Mutational analysis of a minibinder against an acetolactate synthase regulatory subunit

The target is the regulatory subunit of acetolactate synthase 3 from Planctomycetota, possibly a single domain of that protein. The site consists mainly of β-strands, with exposed hydrophobic side chains bordered by polar and charged ones. The binder is a helical protein of 69 residues. Nothing here has been tested at the bench: all structures and effects on binding are computed.

Target sequence: MKIQQLSVFLENKPGQMAAVFDILGKSSVNIITMSTADTEQFGILRIITPEWEKAKTVLEKGQFVVNLTPVIAIQVPHKPGGLSSILALFQNQGINIEYMYAFPCAHTTEAVLIARFEDPCNVADVINATSDFKILSEADVFKEKKSCEIQS

Starting binder sequence: GREENAEKLRKQVREFAKENGIEVSDKIVEAVVEVLLLLDPRFPEVIEDPSEIIKKLMGIIIDYFRRNQ

Predicted starting complex, target first:
Amino acid sequence: MKIQQLSVFLENKPGQMAAVFDILGKSSVNIITMSTADTEQFGILRIITPEWEKAKTVLEKGQFVVNLTPVIAIQVPHKPGGLSSILALFQNQGINIEYMYAFPCAHTTEAVLIARFEDPCNVADVINATSDFKILSEADVFKEKKSCEIQS
Amino acid sequence: GREENAEKLRKQVREFAKENGIEVSDKIVEAVVEVLLLLDPRFPEVIEDPSEIIKKLMGIIIDYFRRNQ
Repeated sequence: MKIQQLSVFLENKPGQMAAVFDILGKSSVNIITMSTADTEQFGILRIITPEWEKAKTVLEKGQFVVNLTPVIAIQVPHKPGGLSSILALFQNQGINIEYMYAFPCAHTTEAVLIARFEDPCNVADVINATSDFKILSEADVFKEKKSCEIQS
Repeated sequence: GREENAEKLRKQVREFAKENGIEVSDKIVEAVVEVLLLLDPRFPEVIEDPSEIIKKLMGIIIDYFRRNQ
């Protein structure tokens, strides 16, 4: 069960990131979370959005290089030790994470971990065997934001 | 792992350049490979033919180094 992440190539050139968000904003693309990865001269902006297909289209029209990267979303306890617990589980199971980033869920004590795995084959089985962690579908990630907005 | 994927990508980038008559330095090749692995660390495993992405990135990266000499 995987979620599409936008991976947007950036030059180390003033205004590149601002241009990306200007294009997305003018197209009414809602951003759930983002992360960056950099070299000395270039960068990759990682974006999670329910409108990922539209976002890819409008960014490509703006002449950005965009890739869709499948990632896994995992619900974790948003408390001290929550991340260390899931990382210890992965270490004990020999699961290597290529990268990760996280965001809190409003109105809950939970957080969402976005992760890319070297070998994703076992990840679902390992997580589903736990009581503390849950793999999230696209619907879970995108619906949870709407639910949080309604409840407030 | 990552170094094996990087070596595969170096070969693909150099082959693309050779097939298209493009002379590339080791610096340009490494920059293209580094960016491809940042876009997706699983290159080339997840994209069987990355030639269109390599073409776009190579053009932009070569132009970047030309502009920033």

At the outset, binder helices 2 and 3 cover target Phe9, Phe42, Ile44 and Val65, and the loop between them reaches target Glu98, Tyr99 and Arg116. Mutations are always in the binder. Each design is made from, and compared with, the best sequence so far, called the template.

1. E34K reverses the charge of a helix 2 glutamate that rests against target Thr39. The design scores level with the template and is set aside. The lysine keeps the same contact, suggesting that charge matters little here.

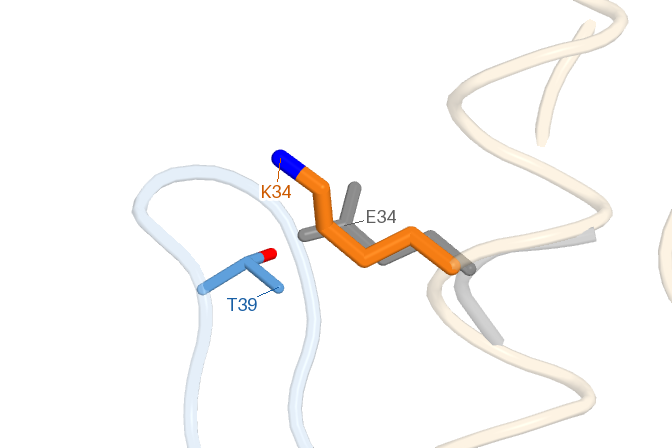
E34K beside target Thr39, with the old side chain gray, the new one orange and target residues blue, as in all close-ups. Dashes in these pictures mark polar contacts in a single prediction; the text follows the consensus of the predictions, so the two can differ.

2. L39M+V46T alters a helix 2 leucine that contacts target Ser7 and Ile44 and makes a backbone hydrogen bond with Thr69, plus a loop valine that grazes target Arg116. The pair is expected to enhance affinity and becomes the template. Binder Met39 keeps the leucine's contacts, reaches target Phe9 and Val65, and adds a backbone hydrogen bond with Ser7, while binder Thr46 remains peripheral. The longer, flexible methionine probably fills this hydrophobic patch better, although its effect is not isolated.

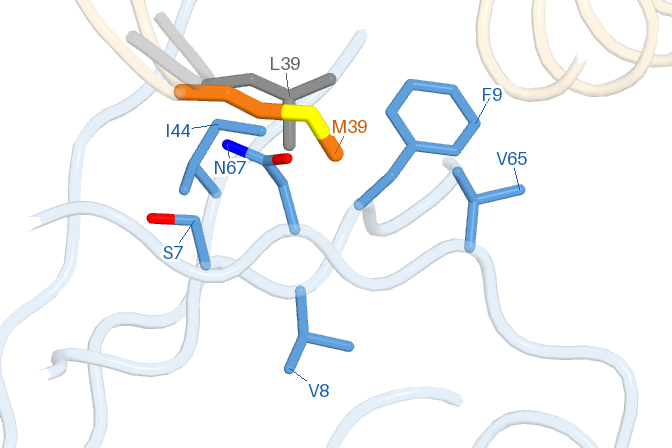
L39M among target Ser7, Phe9, Ile44 and Val65.

3. E34G+L57M removes the side chain next to target Thr39 and replaces a helix 3 leucine lying on target Phe9 and Val65. Predicted affinity is essentially unchanged, and the template stays. Binder Gly34 has no stable contact, and Met57 retains only target Phe9. Helix 3 gains contacts with target Phe9 and Glu11, which may offset the loss of backbone hydrogen bonds at binder Met39.

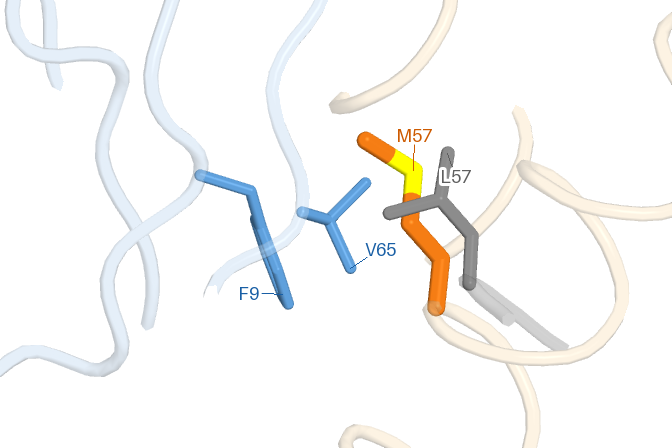
L57M near target Phe9 and Val65.

4. P41R+I60M changes the loop proline on target Glu98 and Arg116 and a helix 3 isoleucine on target Phe9 and Glu11. This design scores far below the template. Binder Met60 keeps its partners and adds target Val65, but binder Arg41 loses both of the proline's and only brushes target Asn67. The loop is the likelier problem, since proline restrains the backbone in a way arginine cannot.

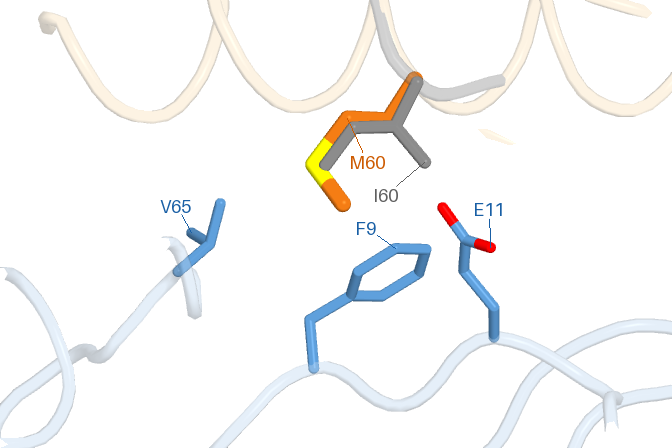
I60M with target Phe9, Glu11 and Val65.

5. E34D shortens the acidic side chain that touches target Thr39. The score hardly moves, and the mutation is not kept. The aspartate makes no lasting contact, so this interaction appears dispensable.

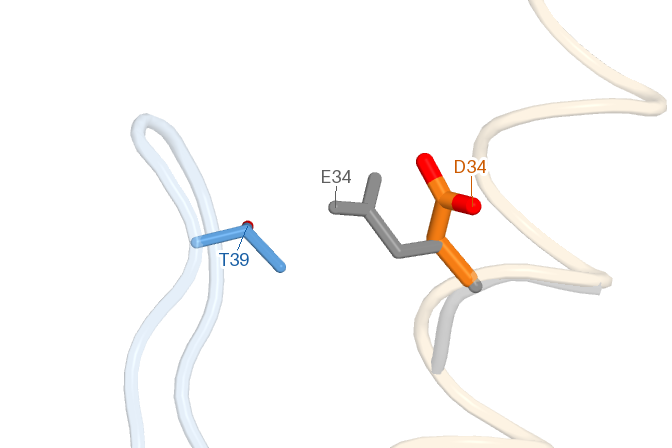
E34D beside target Thr39.

6. A31W+V35I+L57Y enlarges three residues: an alanine at the edge of target Phe42, a valine on target Phe9 and Phe42, and the leucine on target Phe9 and Val65. The combination is expected to reduce affinity. The binder shifts, with its Trp31 meeting target Gln41 and its Ile35 retaining both phenylalanines. Binder Tyr57 leaves target Phe9 and hydrogen-bonds to target Glu60. The added bulk may not fit the original pose.

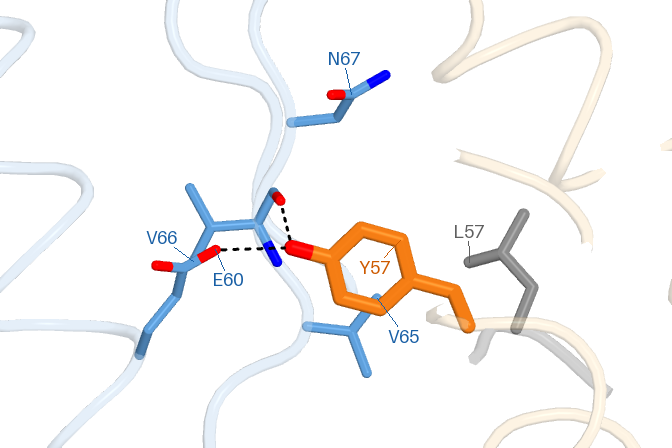
L57Y near target Glu60 and Val65, with the old binder laid onto the new pose.

7. M39L+I61E restores leucine in place of the methionine spanning target Ser7, Phe9, Ile44 and Val65, and puts an acid in place of a helix 3 isoleucine on target Phe42. The result falls far below the template, and the complex cannot be modelled reliably. Leucine was accommodated in the starting binder, so a charge against the aromatic ring is the stronger suspect.

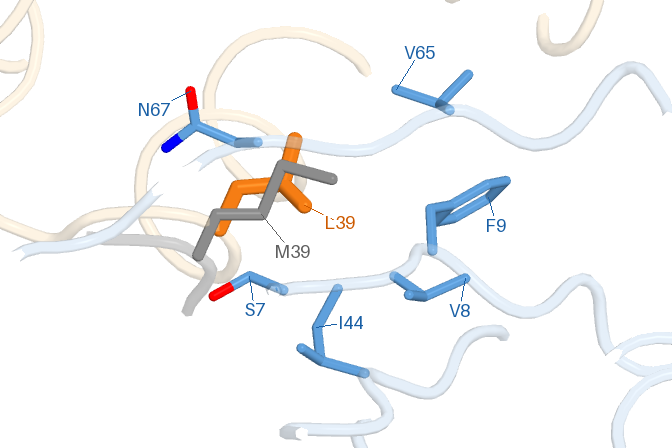
M39L with target Ser7, Phe9, Ile44 and Val65.

8. R42L replaces a loop arginine that touches target Pro120 and lies near the positive charges of target Lys2 and Arg116. Scoring above the template, this design succeeds it. The leucine sits against target Arg116, Glu118 and Pro120. It probably relieves repulsion while covering the proline ring and the aliphatic parts of the charged side chains.

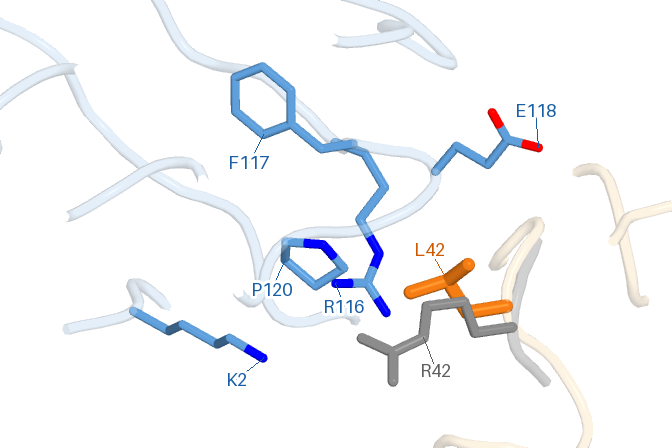
R42L among target Lys2, Arg116, Glu118 and Pro120.

9. E34K+P44A revisits the glutamate on target Thr39 and changes a loop proline with no consistent target contact. An enhancement of affinity is predicted, and both mutations enter the template. Neither residue gains a partner, but binder Thr46 now touches target Pro70 and hydrogen-bonds to Arg116. Because E34K alone was neutral on an earlier template, the alanine may be letting the loop settle closer.

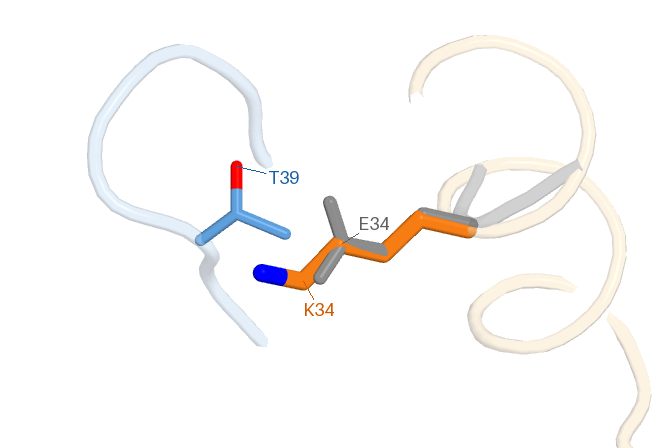
E34K next to target Thr39.

10. N5R+Q12K+I47V mutates two helix 1 residues that do not engage the target and a loop isoleucine that skims target Asn67. The design scores above the template and is carried forward. Binder Arg5 hydrogen-bonds to the backbone of target Glu118, whereas binder Lys12 and Val47 add no contacts. The arginine's reach toward this acidic edge is a plausible cause, though it is not tested alone.

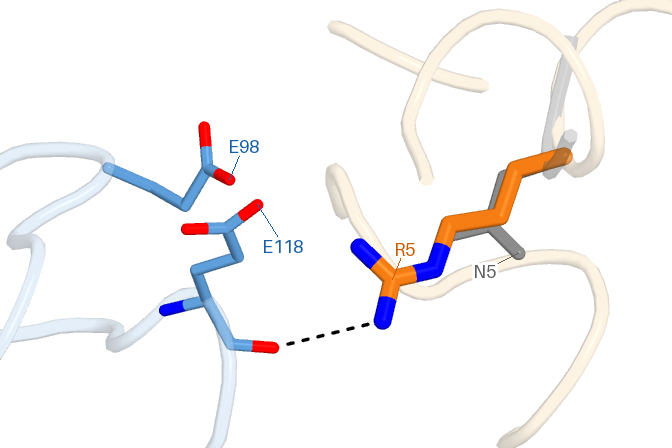
N5R near target Glu98 and Glu118.

11. L42P+F65I exchanges the leucine on target Arg116, Glu118 and Pro120 and a helix 3 phenylalanine in marginal contact with target Gln41. Affinity is expected to drop sharply. Binder Pro42 touches target Glu98 and Arg116 but misses Glu118 and Pro120, and binder Ile65 has no partner. Binder Met39 also loses packing on target Ser7 and Val65, so the new proline may distort the adjoining backbone.

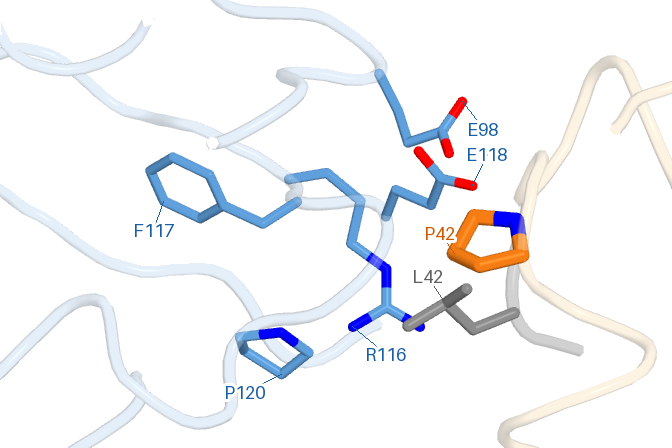
L42P with target Glu98, Arg116, Glu118 and Pro120.

12. P41L+I60F replaces the proline, now on target Glu98, Tyr99 and Arg116, and the isoleucine on target Phe9 and Glu11. The design ranks below the template. Binder Phe60 adds target Val65, but binder Leu41 moves to target Asn67, and binder Met39 loses its backbone hydrogen bonds with target Ser7 and Thr69. Hydrophobicity alone seems unable to substitute for the proline's shape.

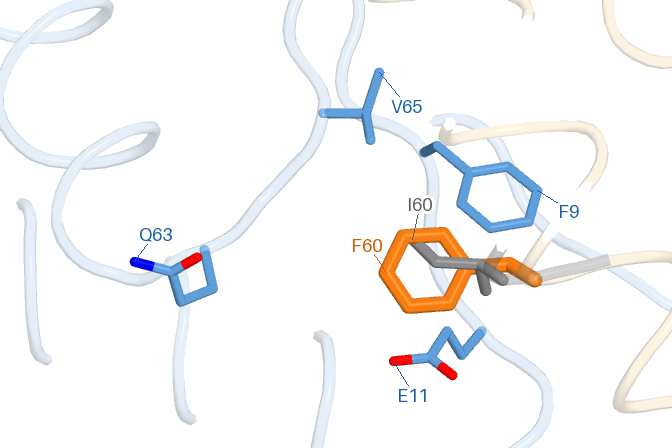
I60F against target Phe9, Glu11 and Val65.

13. F43H+Y64N changes a loop phenylalanine on target Asn67 and a helix 3 tyrosine on target Gln41 and Phe42. Together they are expected to reduce affinity. Binder His43 scarcely reaches its partner, and binder Asn64 keeps target Phe42 but trades Gln41 for a hydrogen bond with Glu11. An exposed hydrogen bond may be poor compensation for lost aromatic packing.

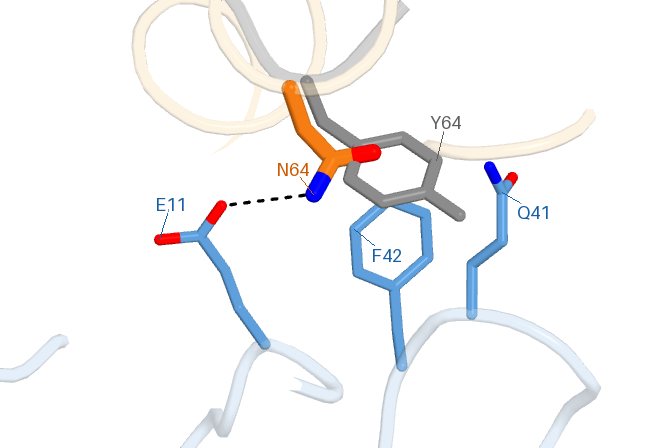
Y64N among target Glu11, Gln41 and Phe42.

14. M39N puts a short amide in place of the methionine contacting target Ser7, Phe9, Ile44, Val65, Asn67 and Thr69. On its own, it scores far below the template. The asparagine hydrogen-bonds to target Ser7 and makes a backbone hydrogen bond with Arg46, but no longer reaches Val65, Asn67 or Thr69. Its polar group, still against target Phe9 and Ile44, is probably costly to bury.

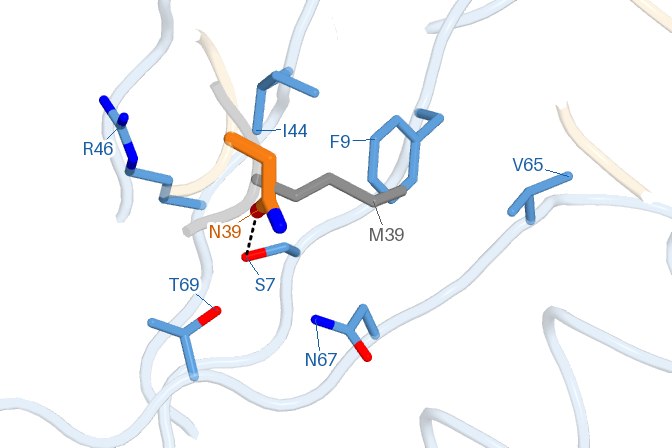
M39N among target Ser7, Phe9, Ile44, Arg46 and Val65.

15. L38M+P41L+I53L alters a helix 2 leucine on target Ala37, Asp38 and Ile44, the proline on target Glu98, Tyr99 and Arg116, and a helix 3 isoleucine on target Asn67. A large reduction in affinity is predicted. Binder Met38 and Leu53 both gain contacts, yet Leu41 lacks all the proline's partners and Met39 loses several of its own. The recurring displacement points to the loop mutation, without excluding the others.

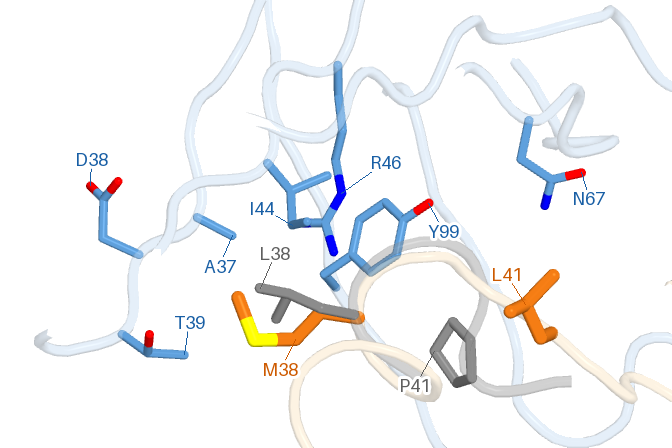
L38M and P41L with target Ala37, Asp38, Ile44, Asn67 and Tyr99.

16. P41R+F65M changes the same proline on target Glu98, Tyr99 and Arg116, along with the phenylalanine bordering target Gln41. The score is far lower than the template's, and no dependable binding mode emerges. This fits a structural role for the proline, although binder position 65 was also changed in design 11 and may contribute.

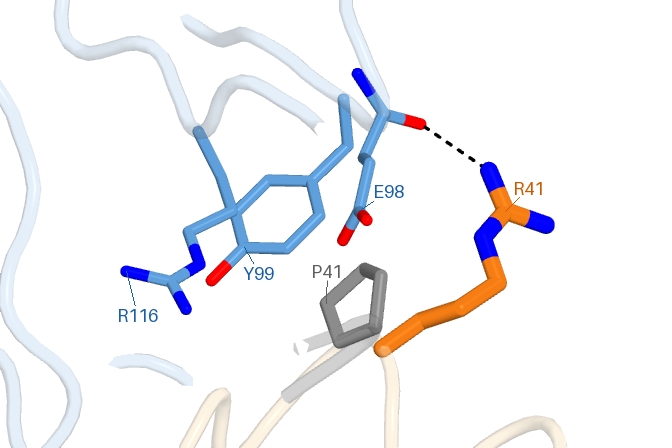
P41R with target Glu98, Tyr99 and Arg116.

17. R5E+D40E+V47K mutates the arginine bonded to the backbone of target Glu118, the loop aspartate that touches target Thr69 and forms a salt bridge with Arg116, and the valine near target Asn67. These changes are expected to reduce affinity greatly, and the binder's placement becomes uncertain. Repulsion from the acidic edge or a misaligned salt bridge could be responsible, but no contacts are available to distinguish them.

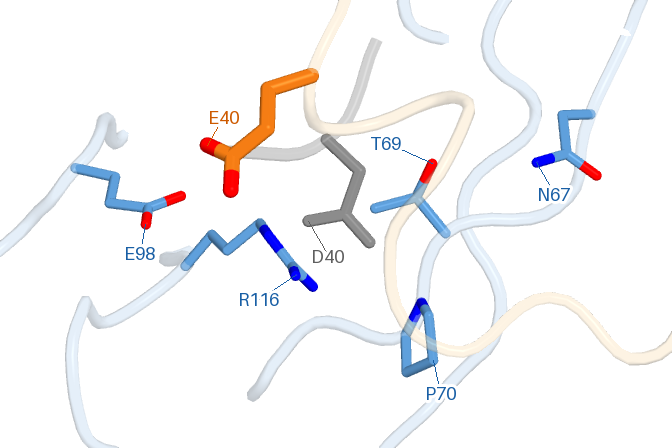
D40E with target Asn67, Thr69 and Arg116.

18. R2K+K56M+L57M replaces a helix 1 arginine paired with target Glu98, a helix 3 lysine on target Val65, and the leucine on target Phe9 and Val65. The design scores far below the template and yields no trustworthy pose. L57M was tolerated in design 3, which casts suspicion on the other two mutations, but the cause is unresolved.

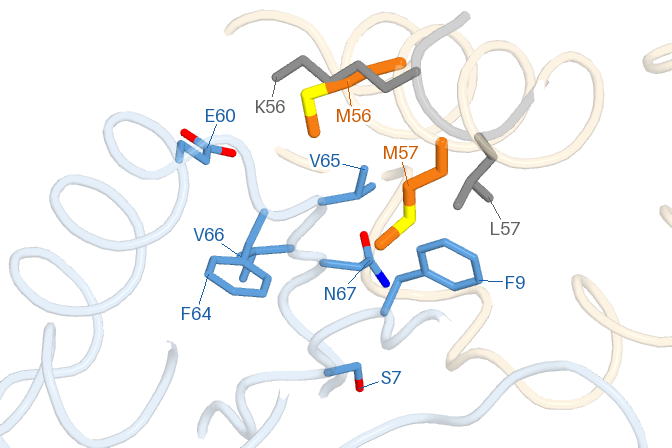
K56M and L57M near target Phe9 and Val65, with the variant laid onto the earlier design's pose.

19. I60L moves the branch point of the side chain on target Phe9 and Glu11. No appreciable change in affinity is expected, and the template is retained. Leucine preserves both contacts, consistent with the losses in designs 4 and 12 arising chiefly at binder position 41.

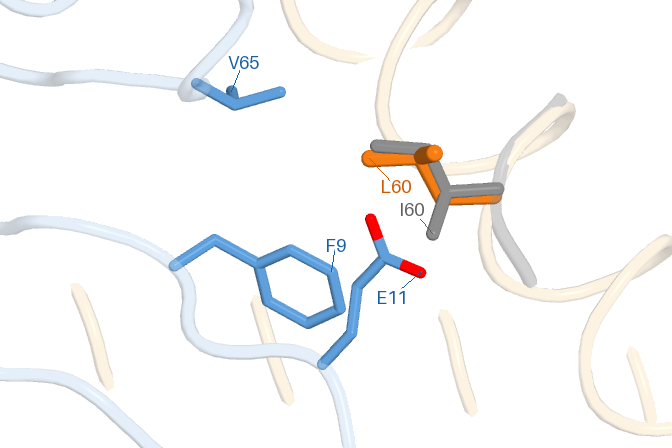
I60L with target Phe9, Glu11 and Val65.

The best overall is design 10, carrying N5R+Q12K+E34K+L39M+R42L+P44A+V46T+I47V. It scores far above the starting binder, and its interface is predicted with confidence.

Final binder sequence: GREERAEKLRKKVREFAKENGIEVSDKIVEAVVKVLLLMDPLFAETVEDPSEIIKKLMGIIIDYFRRNQ

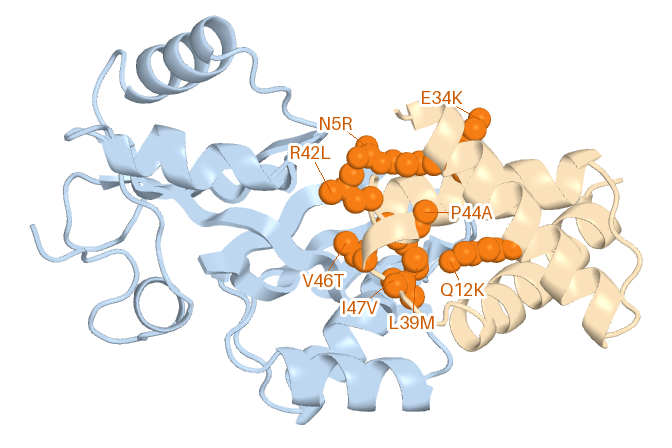
The final complex, with the target pale blue, the binder pale orange and side chains that differ from the start as orange spheres.

The predictions favor a hydrophobic face over target Phe9, Phe42, Ile44 and Val65, supplied by binder Val35, Leu38, Met39, Leu57, Ile60 and Ile61 and edged by the aromatic Tyr64. Binder position 39 does best with a long, flexible, nonpolar side chain, while position 60 accepts isoleucine or leucine and position 34 is permissive. In the loop, the favored binder residues are Asp40 opposite target Arg116, Pro41 on target Glu98 and Tyr99, and an uncharged Leu42 beside target Arg116 and Pro120. Binder Arg2 and Arg5 complement the edge formed by target Glu98 and Glu118.

The predictions disfavor a polar residue at binder position 39 and a positive charge at 42. With less certainty, because the mutations came in combinations, they also argue against replacing binder Pro41, placing proline at 42, introducing charge at 61, or enlarging several residues of the hydrophobic face at once.